# Tuning an antibody against a Chloroflexota nucleotidyltransferase domain

The target, a nucleotidyltransferase domain-containing protein from Chloroflexota: MPRRRRRHYQRSQHVFASRAAITRFCHRWGITRLQMFGSALRDDFRPDSDIDMVATFEPDTQHTLLDLVRMERELGSLYGGRTIDLGEYDAVQNDHNDLRRESILNTLETIYEERRGESD

The starting antibody Fv, numbered sequentially along each chain: VH: EVQLVESGPALVKPTQTLTLTCSFSGFSLSTSMRYVSWIRQPPGKALEWLALIENINGQAYITYSSSLKTRLTISKDTSKSQVVLTMTNMDPVDTATYYCARTELLFFGRRIANFLWGRGTLVTVSS VL: QPVLTQPPSASGTPGQRVTISCSGSSSNIGSNRVSWYQQVPGTAPKLLIYGSSNRFSGVPDRFSGSKSATSASLAISGLQSEDEADYYCAAADVSSDVLQVFGGGTKLTVL

Co-folded model of the target and the binder:
């Protein structure tokens, strides 16, 4: 068996959700891009690990604290009941902790992105 | 440092409306009032969350405990550094210490928590 | 409003390790992070743990939190007399739309 670096054709080898279900979720909550980072993309992922995600919302979309809790719950059900740690992309960009901000932004893998018309 | 102080009547009669004020003091008040919860504790009993008010882009958003939603109104006056809770149709079972708290939603690995509490004010509902 | 289940009391002697449990469901602890509060009688609660395992500023490192499945745990090592207090867990509950559901509380006695 060849010694493998991460396969370039897969975003995560550990967790999967229905593409159609993710699309419906993102449309319902006004998410234009949903991205994953953290241990779900690495070999140190455990059966009880959280899934780290970042959402980009439509402009002028506003969500309460309870809405964010609902989003994490719904995402968790799409990923087999796992706990989701969902952040907002704009909050990541404005994070005062430079090391955390750069670590997240440089490791994001897109699992959903809304596109208009034909591919660019 | 930022402090929160609850104020209002110590005694109300059944059916009356309770109005409580949470006053903020200290520097950096604008960020301290972004997420404010009201929580109560009947004597010798558990804490019960009542409501949250949050400010998002200049708009106030309010979440009430579903069991008390028809009796609660919460508002915020940033010019006075105050959050106000109103609870209608008071009953002896509403006797409790009422707290306001600064609630925080922190980035990744940190979640909703009440990191700064007022000292509380006891409200007794008795005929 | 739903309530998370905690033992009503716990006890230990100075220097011992005590664990306080908090049991919930998939709609609260199973899907959401847990916070823990300490309340010395006659005072307001104080935040100990947020995000299930992060200590709040100024909390001694002998306090620790963890979460597994639908349960959470607060552990206190090196128990001291000042740790005698009531302890509450909290989490959001999406099924009842309660942003913060609290546990019934655990009275910790140090003897």
């Amino acid at each position: 068996m060849p010694r493998r670096r991460r396969r370039h054709y897969q975003r995560s080898q550990h967790v999967f959700a229905s593409r159609a279900a993710i699309t419906r979720f993102c449309h319902r909550w006004g998410i234009t891009r949903l991205q994953m980072f953290g241990s779900a993309l690495r070999d140190d992922f455990r059966p009880d690990s959280d899934i780290d995600m970042v959402a980009t919302f439509e402009p002028d979309t506003q969500h309460t604290l309870l809405d964010l809790v609902r989003m994490e719950r719904e995402l968790g059900s799409l990923y087999g009941g796992r706990t989701i740690d969902l952040g907002e992309y704009d909050a990541v960009q404005n994070d005062h902790n430079d090391l955390r901000r750069e670590s997240i932004l440089n490791t994001l893998e897109t699992i959903y992105e809304e596109r208009r018309g034909e591919s660019d | 440092e930022v402090q929160l102080v609850e104020s209002g009547p110590a005694l109300v009669k059944p059916t009356q409306t309770l109005t409580l004020t949470c006053s903020f003091s200290g520097f950096s008040l604008s960020t301290s009032m972004r997420y404010v919860s009201w929580i109560r504790q009947p004597p010798g009993k558990a804490l019960e969350w009542l409501a949250l008010i949050e400010n998002i882009n200049g708009q106030a958003y309010i979440t009430y405990s579903s069991s008390l939603k028809t009796r609660l109104t919460i508002s915020k006056d940033t010019s006075k550094s105050q959050v106000v809770l109103t609870m209608t149709n008071m009953d002896p079972v509403d006797t409790a210490t009422y707290y306001c708290a600064r609630t925080e939603l922190l980035f990744f690995g940190r979640r909703i928590a009440n990191f700064l509490w007022g000292r509380g004010t006891l409200v007794t509902v008795s005929s | 409003q739903p309530v998370l289940t905690q033992p009503p009391s716990a006890s230990g002697t100075p220097g011992q390790r005590v664990t306080i449990s908090c049991s919930g469901s998939s709609s609260n602890i199973g899907s959401n992070r847990v916070s823990w509060y300490q309340q010395v009688p006659g005072t307001a609660p104080k935040l100990l743990i947020y995000g299930s395992s992060n200590r709040f500023s100024g909390v001694p490192d002998r306090f620790s939190g963890s979460k597994s499945a639908t349960s959470a745990s607060l552990a206190i090592s090196g128990l001291q007399s000042e740790d005698e207090a009531d302890y509450y867990c909290a989490a959001a509950d999406v099924s009842s739309d309660v942003l913060q559901v609290f546990g019934g509380g655990t009275k910790l006695t140090v003897l």

All structures and binding effects here are computed, not measured.

## The heavy chain around target L65

Trial 1. Tighter or looser binding after heavy Y35->F, N57->D and L105->G?

Result: Looser, by prediction. Heavy Y35 and L105 originally pack against the target's helical L65, while heavy N57 grazes target Q62. The variant cannot be placed reliably, so its contacts are unknown, though glycine would leave less side chain to cover L65.

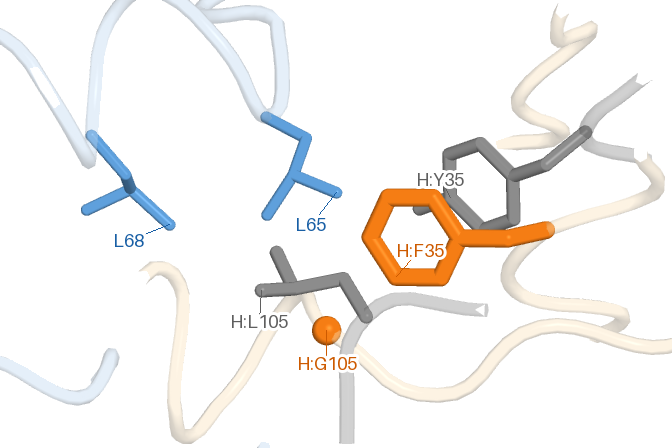
Heavy Y35->F and L105->G near target L65 and L68, with old side chains gray, new ones orange and the target blue. Each close-up shows one of several predicted models, with close polar atoms joined by dashes; the text goes by what most predictions agree on, which may be fewer bonds.

Trial 2. Would we miss a better binder by skipping heavy I56->N and F108->Y with light V94->D and L99->F?

Result: No, predicted binding falls sharply. Again no dependable pose emerges. In the starting design, heavy F108 sits among target F37, V54, V92 and I104, and light V94 touches target V69. Adding polar groups at such greasy sites may be costly.

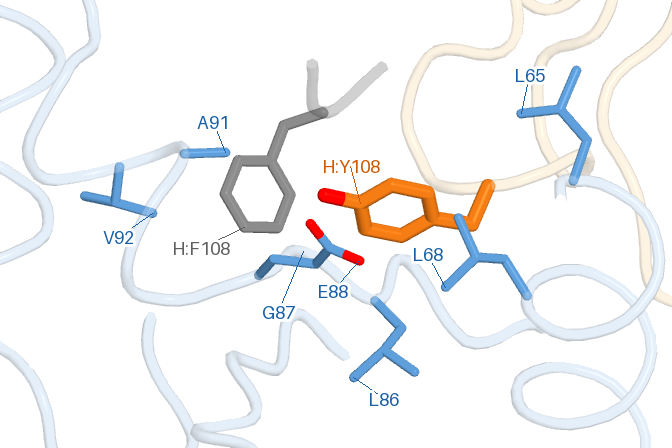
Heavy F108->Y, laid onto the earlier pose, near target L86, G87 and V92.

Trial 3. Are heavy N57->R and L105->K likely to hurt the interaction?

Result: No, they are predicted to help, and this becomes the current lead. Heavy K105 keeps leucine's contact with target L65, adds L68 and forms a salt bridge with E88. Lysine's hydrocarbon stem and charged tip plausibly suit a greasy patch bordered by acids. Heavy R57 only brushes the target, though neither mutation is tested alone.

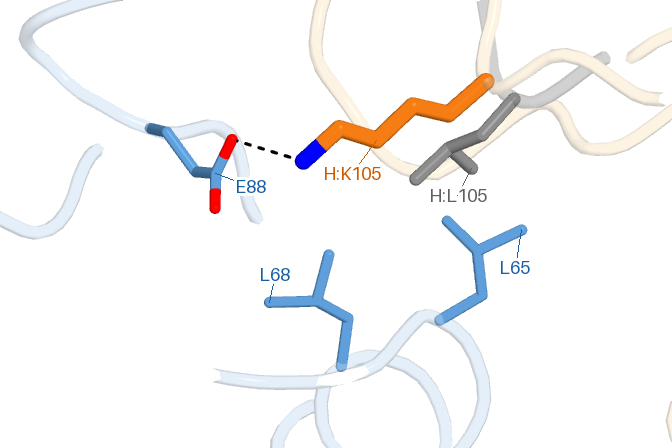
Heavy L105->K with target L65, L68 and E88.

## The heavy CDR3 loop and its neighbours

Trial 4. Do heavy F108->L, G109->S and R111->G with light N32->Q make the antibody less effective?

Result: No, more effective in the prediction, so all carry into the current lead. Heavy L108 retains target F37 and I104 but gives up V54 and V92, and heavy R111's salt bridge to target D85 disappears. Heavy S109 makes no lasting contact, and light Q32 skims target V69, E72 and R73. Meanwhile heavy I56 gains target H63 and T64, and heavy K105 switches from target E88 to E72. The benefit may come from this resettling.

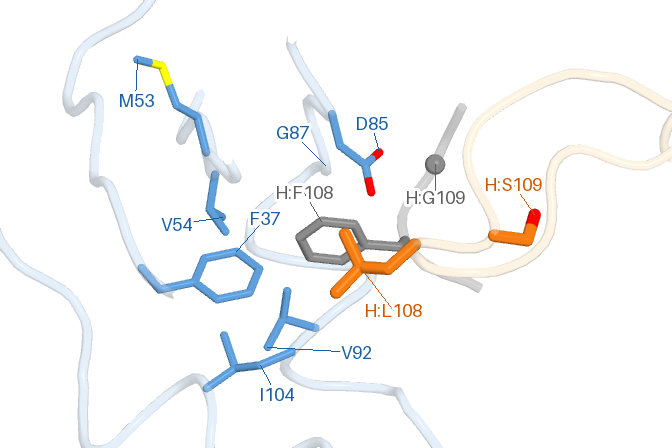
Heavy F108->L and G109->S near target F37, V54 and I104.

Trial 5. Do heavy Y35->S, Q59->M, F107->S and R110->F reduce binding?

Result: Yes, predicted binding drops. Serine barely reaches target L65 from heavy 35, and at heavy 107 it loses phenylalanine's packing around target V92 and I104. Heavy M59 forfeits a hydrogen bond to target Q62, and heavy F110 a salt bridge to target D52. Any of these losses could matter.

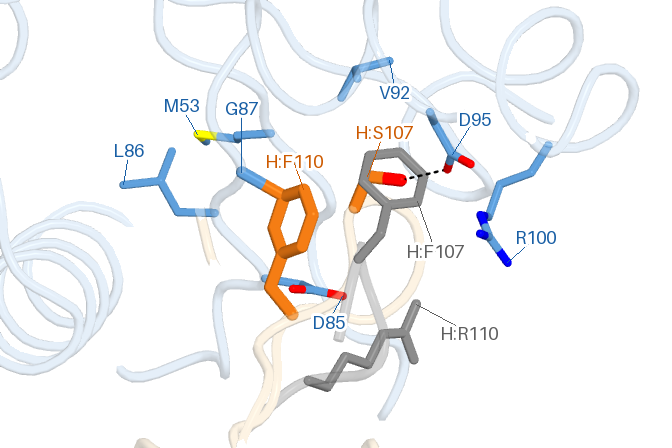
Heavy F107->S and R110->F near target D85, V92 and D95.

Trial 6. Is the variant with heavy E54->F and L108->W an improvement?

Result: No, a large predicted regression, with no trustworthy pose. In the current lead, heavy E54 lies against target T64 and hydrogen-bonds to the backbone of L65. Phenylalanine cannot make that bond, and tryptophan may crowd the space beside target F37.

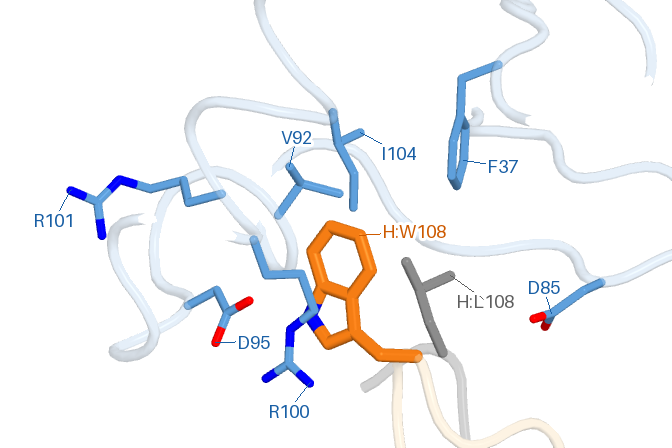
Heavy L108->W, laid onto the earlier pose, near target F37, V92 and I104.

Trial 7. Tighter or looser with heavy F107->L and light V94->T, D97->P and L99->Y?

Result: Much looser, as modelled. Heavy L107 no longer reaches target R100 or I104. Light P97 loses target L66 and the salt bridge to R70, while light Y99 leaves L65 and L66. Light T94 gains a hydrogen bond to target R73, apparently too little compensation.

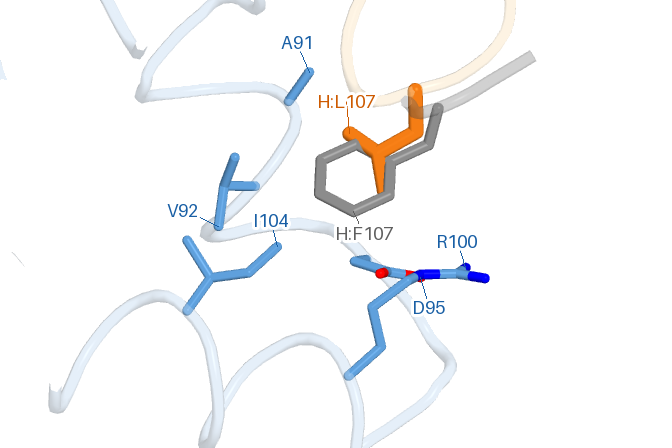
Heavy F107->L near target A91, V92, D95 and I104.

Trial 8. Would leaving out heavy E54->Y and R57->A with light Q32->L cost us a better binder?

Result: No, predicted binding declines steeply. The pose shifts, and heavy Y54 bonds to the backbone of target H63 instead of L65. Heavy A57 loses arginine's bond to the target T61 backbone, and heavy I56 leaves target Q62 through T64. Light L32 does pack on target V69, but the heavy chain seems to have lost its anchor.

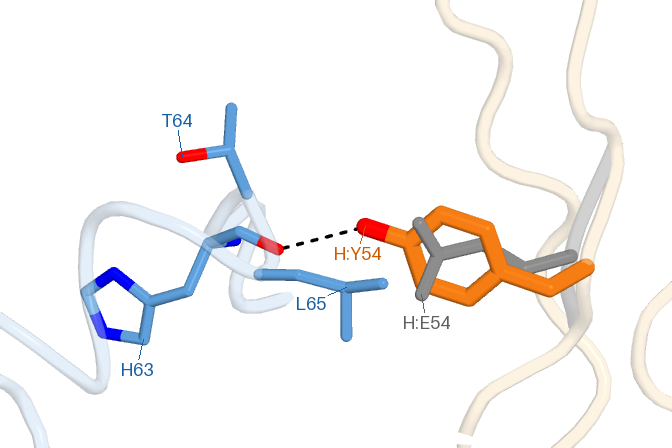
Heavy E54->Y, with the old binder laid onto the new pose, beside target H63, T64 and L65.

## The light chain around target R73

Trial 9. Should we expect heavy L106->G with light S95->D and D97->N to harm binding?

Result: No, the prediction improves, and the current lead takes on all three. Light D95 forms a salt bridge with target R73, where serine had no steady partner. Light N97 stays against target L66 and trades a salt bridge with R70 for a hydrogen bond. Heavy 106 has no stable contact either way. The new charge pair is a plausible source of the gain.

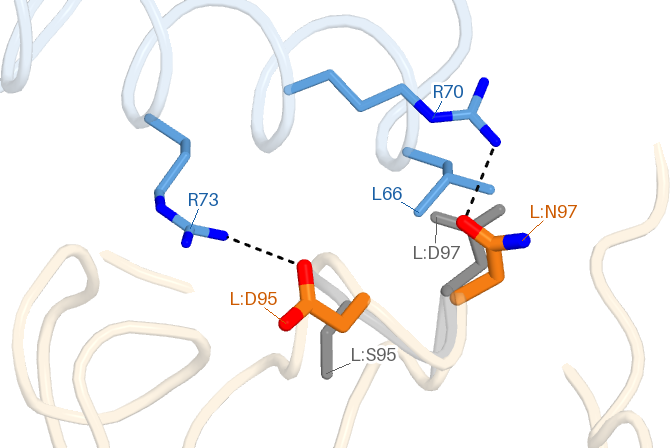
Light D97->N and S95->D with target L66, R70 and R73.

Trial 10. Do light G30->S, S31->T and D95->L render the antibody less effective?

Result: Yes, less effective by computation. Light L95 cannot keep the salt bridge to target R73, and light T31 only brushes that arginine, where serine packed against it. A new backbone hydrogen bond between light S30 and target T83 does not seem to repay this.

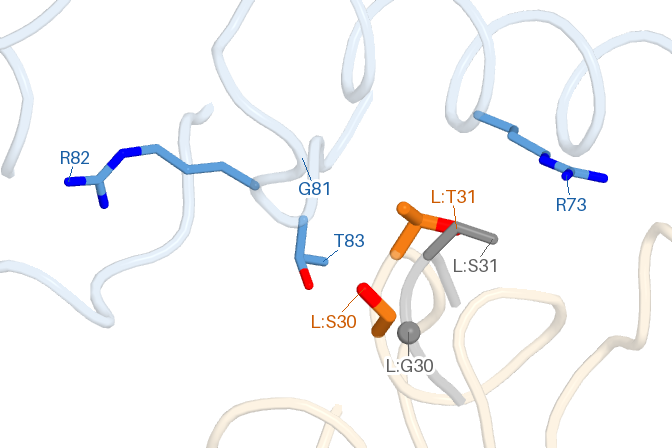
Light S31->T and G30->S near target R73, G81 and T83.

Trial 11. Is binding reduced by heavy F107->Y with light S26->W, G30->L and L99->R?

Result: Yes, it is expected to weaken. Heavy Y107 hydrogen-bonds to target D95 but abandons V92 and I104. Light R99 loses target L65 and L66, unlikely partners for a charge. The larger light W26 and L30 find nothing to hold.

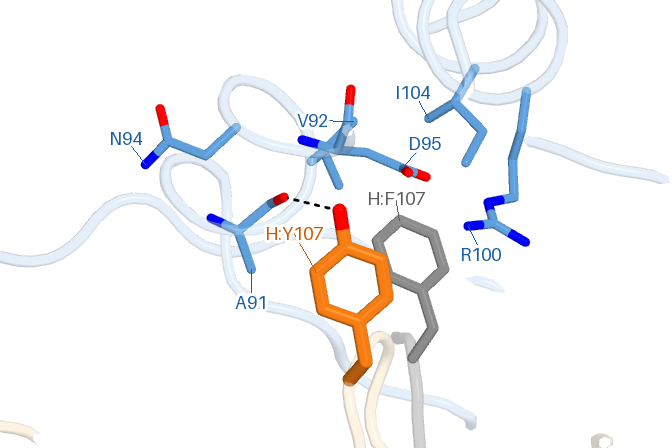
Heavy F107->Y near target V92, D95 and I104.

Trial 12. Do heavy I56->D and light S26->E, S27->T and D95->E add up to an improvement?

Result: No, a predicted regression. Heavy D56 loses isoleucine's packing on target Q62 and T64. Light E26 gains a backbone hydrogen bond with target R73, which light T27 still just grazes. Light E95 loses its salt bridge despite keeping the charge, suggesting that length matters too.

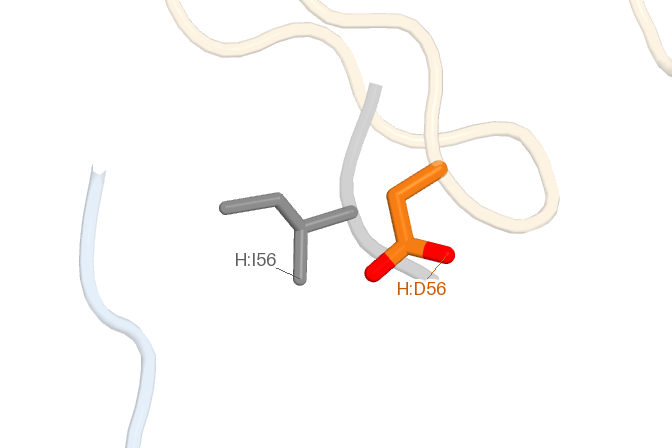
Heavy I56->D, with the old binder laid onto the new pose and no target residue close enough to draw.

## Both chains along the target's L65 helix

Trial 13. Tighter or looser after heavy Y35->R and K105->Y with light S26->I and L99->Y?

Result: Far looser in the model. Heavy R35 and Y105 both still touch target L65, but Y105 replaces the salt bridge to target E72 with a hydrogen bond to E88. Light I26 remains peripheral, and light Y99 again loses target L65 and L66, so a bigger ring apparently fits poorly there.

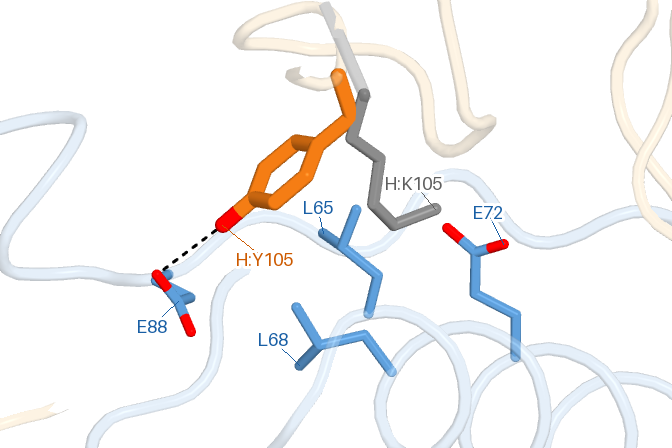
Heavy K105->Y with target L65, L68, E72 and E88.

Trial 14. If we pass over heavy S109->T with light L99->D, do we miss a better binder?

Result: No, predicted binding is far weaker. Heavy 109 has no steady contact before or after, which makes light D99 the likelier cause. It loses target L65 and L66, and a carboxylate is poorly suited to lying between leucines. Heavy R110 gains a salt bridge to target D85 without rescuing the variant.

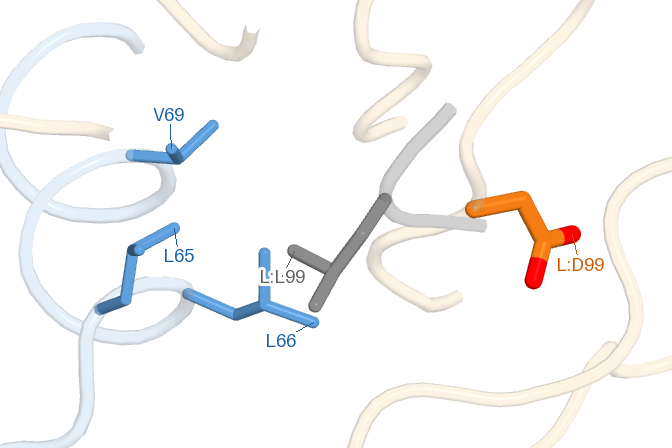
Light L99->D near target L65, L66 and V69.

Trial 15. Are heavy E54->I and light S31->W likely to damage the interaction?

Result: Yes, the predicted damage is large. Light W31 spreads from target R73 onto G76, S77 and G81. Heavy I54 still touches target L65 but loses the backbone hydrogen bond, and heavy I56 leaves target Q62 and T64. As with the other replacements at heavy 54, losing that bond may be the problem.

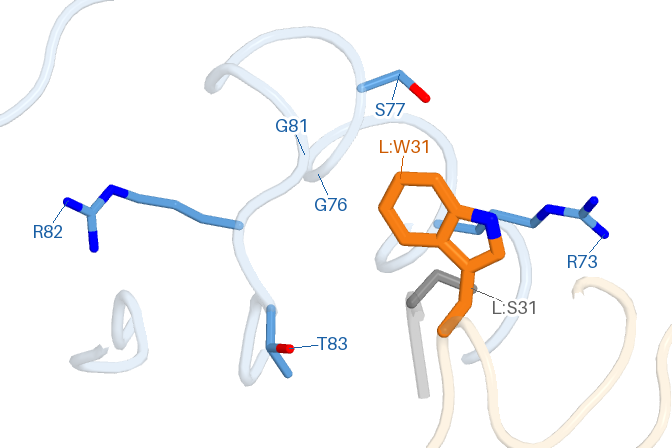
Light S31->W near target R73, G76, S77 and G81.

## What this target wants

The best design combines the mutations of trials 3, 4 and 9. It is predicted to bind far better than the start, with a confidently modelled interface.

Its sequence: VH: EVQLVESGPALVKPTQTLTLTCSFSGFSLSTSMRYVSWIRQPPGKALEWLALIENIRGQAYITYSSSLKTRLTISKDTSKSQVVLTMTNMDPVDTATYYCARTEKGFLSRGIANFLWGRGTLVTVSS VL: QPVLTQPPSASGTPGQRVTISCSGSSSNIGSQRVSWYQQVPGTAPKLLIYGSSNRFSGVPDRFSGSKSATSASLAISGLQSEDEADYYCAAADVDSNVLQVFGGGTKLTVL

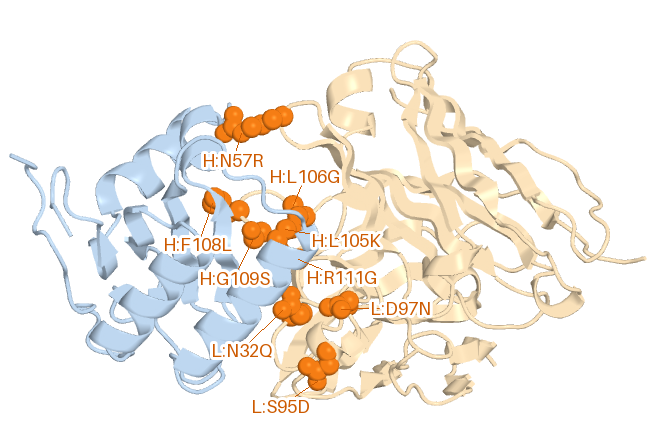
The final complex, with the target pale blue, the binder pale orange and side chains changed from the start as orange spheres.

Since mutations always came in groups, preferences at single positions are inferences. The predictions favor nonpolar cover for target L65, L66 and V69, supplied by heavy Y35 and L52 and light A92 and L99. Beside it, they favor heavy E54 bonding to the target L65 backbone, heavy I56 against target Q62 and T64, and heavy F107 against target V92 and I104.

Around that core, they favor matched polar partners: heavy K105 for target E72, light R33 for target D50 and D85, light N97 for target R70, and the short acid light D95 for target R73.

They disfavor replacing heavy E54 with a hydrophobic or aromatic residue, putting rings or charges at light 99, and exchanging heavy F107 for serine, leucine or tyrosine. New contacts at the rim do not appear to compensate for a disturbed core.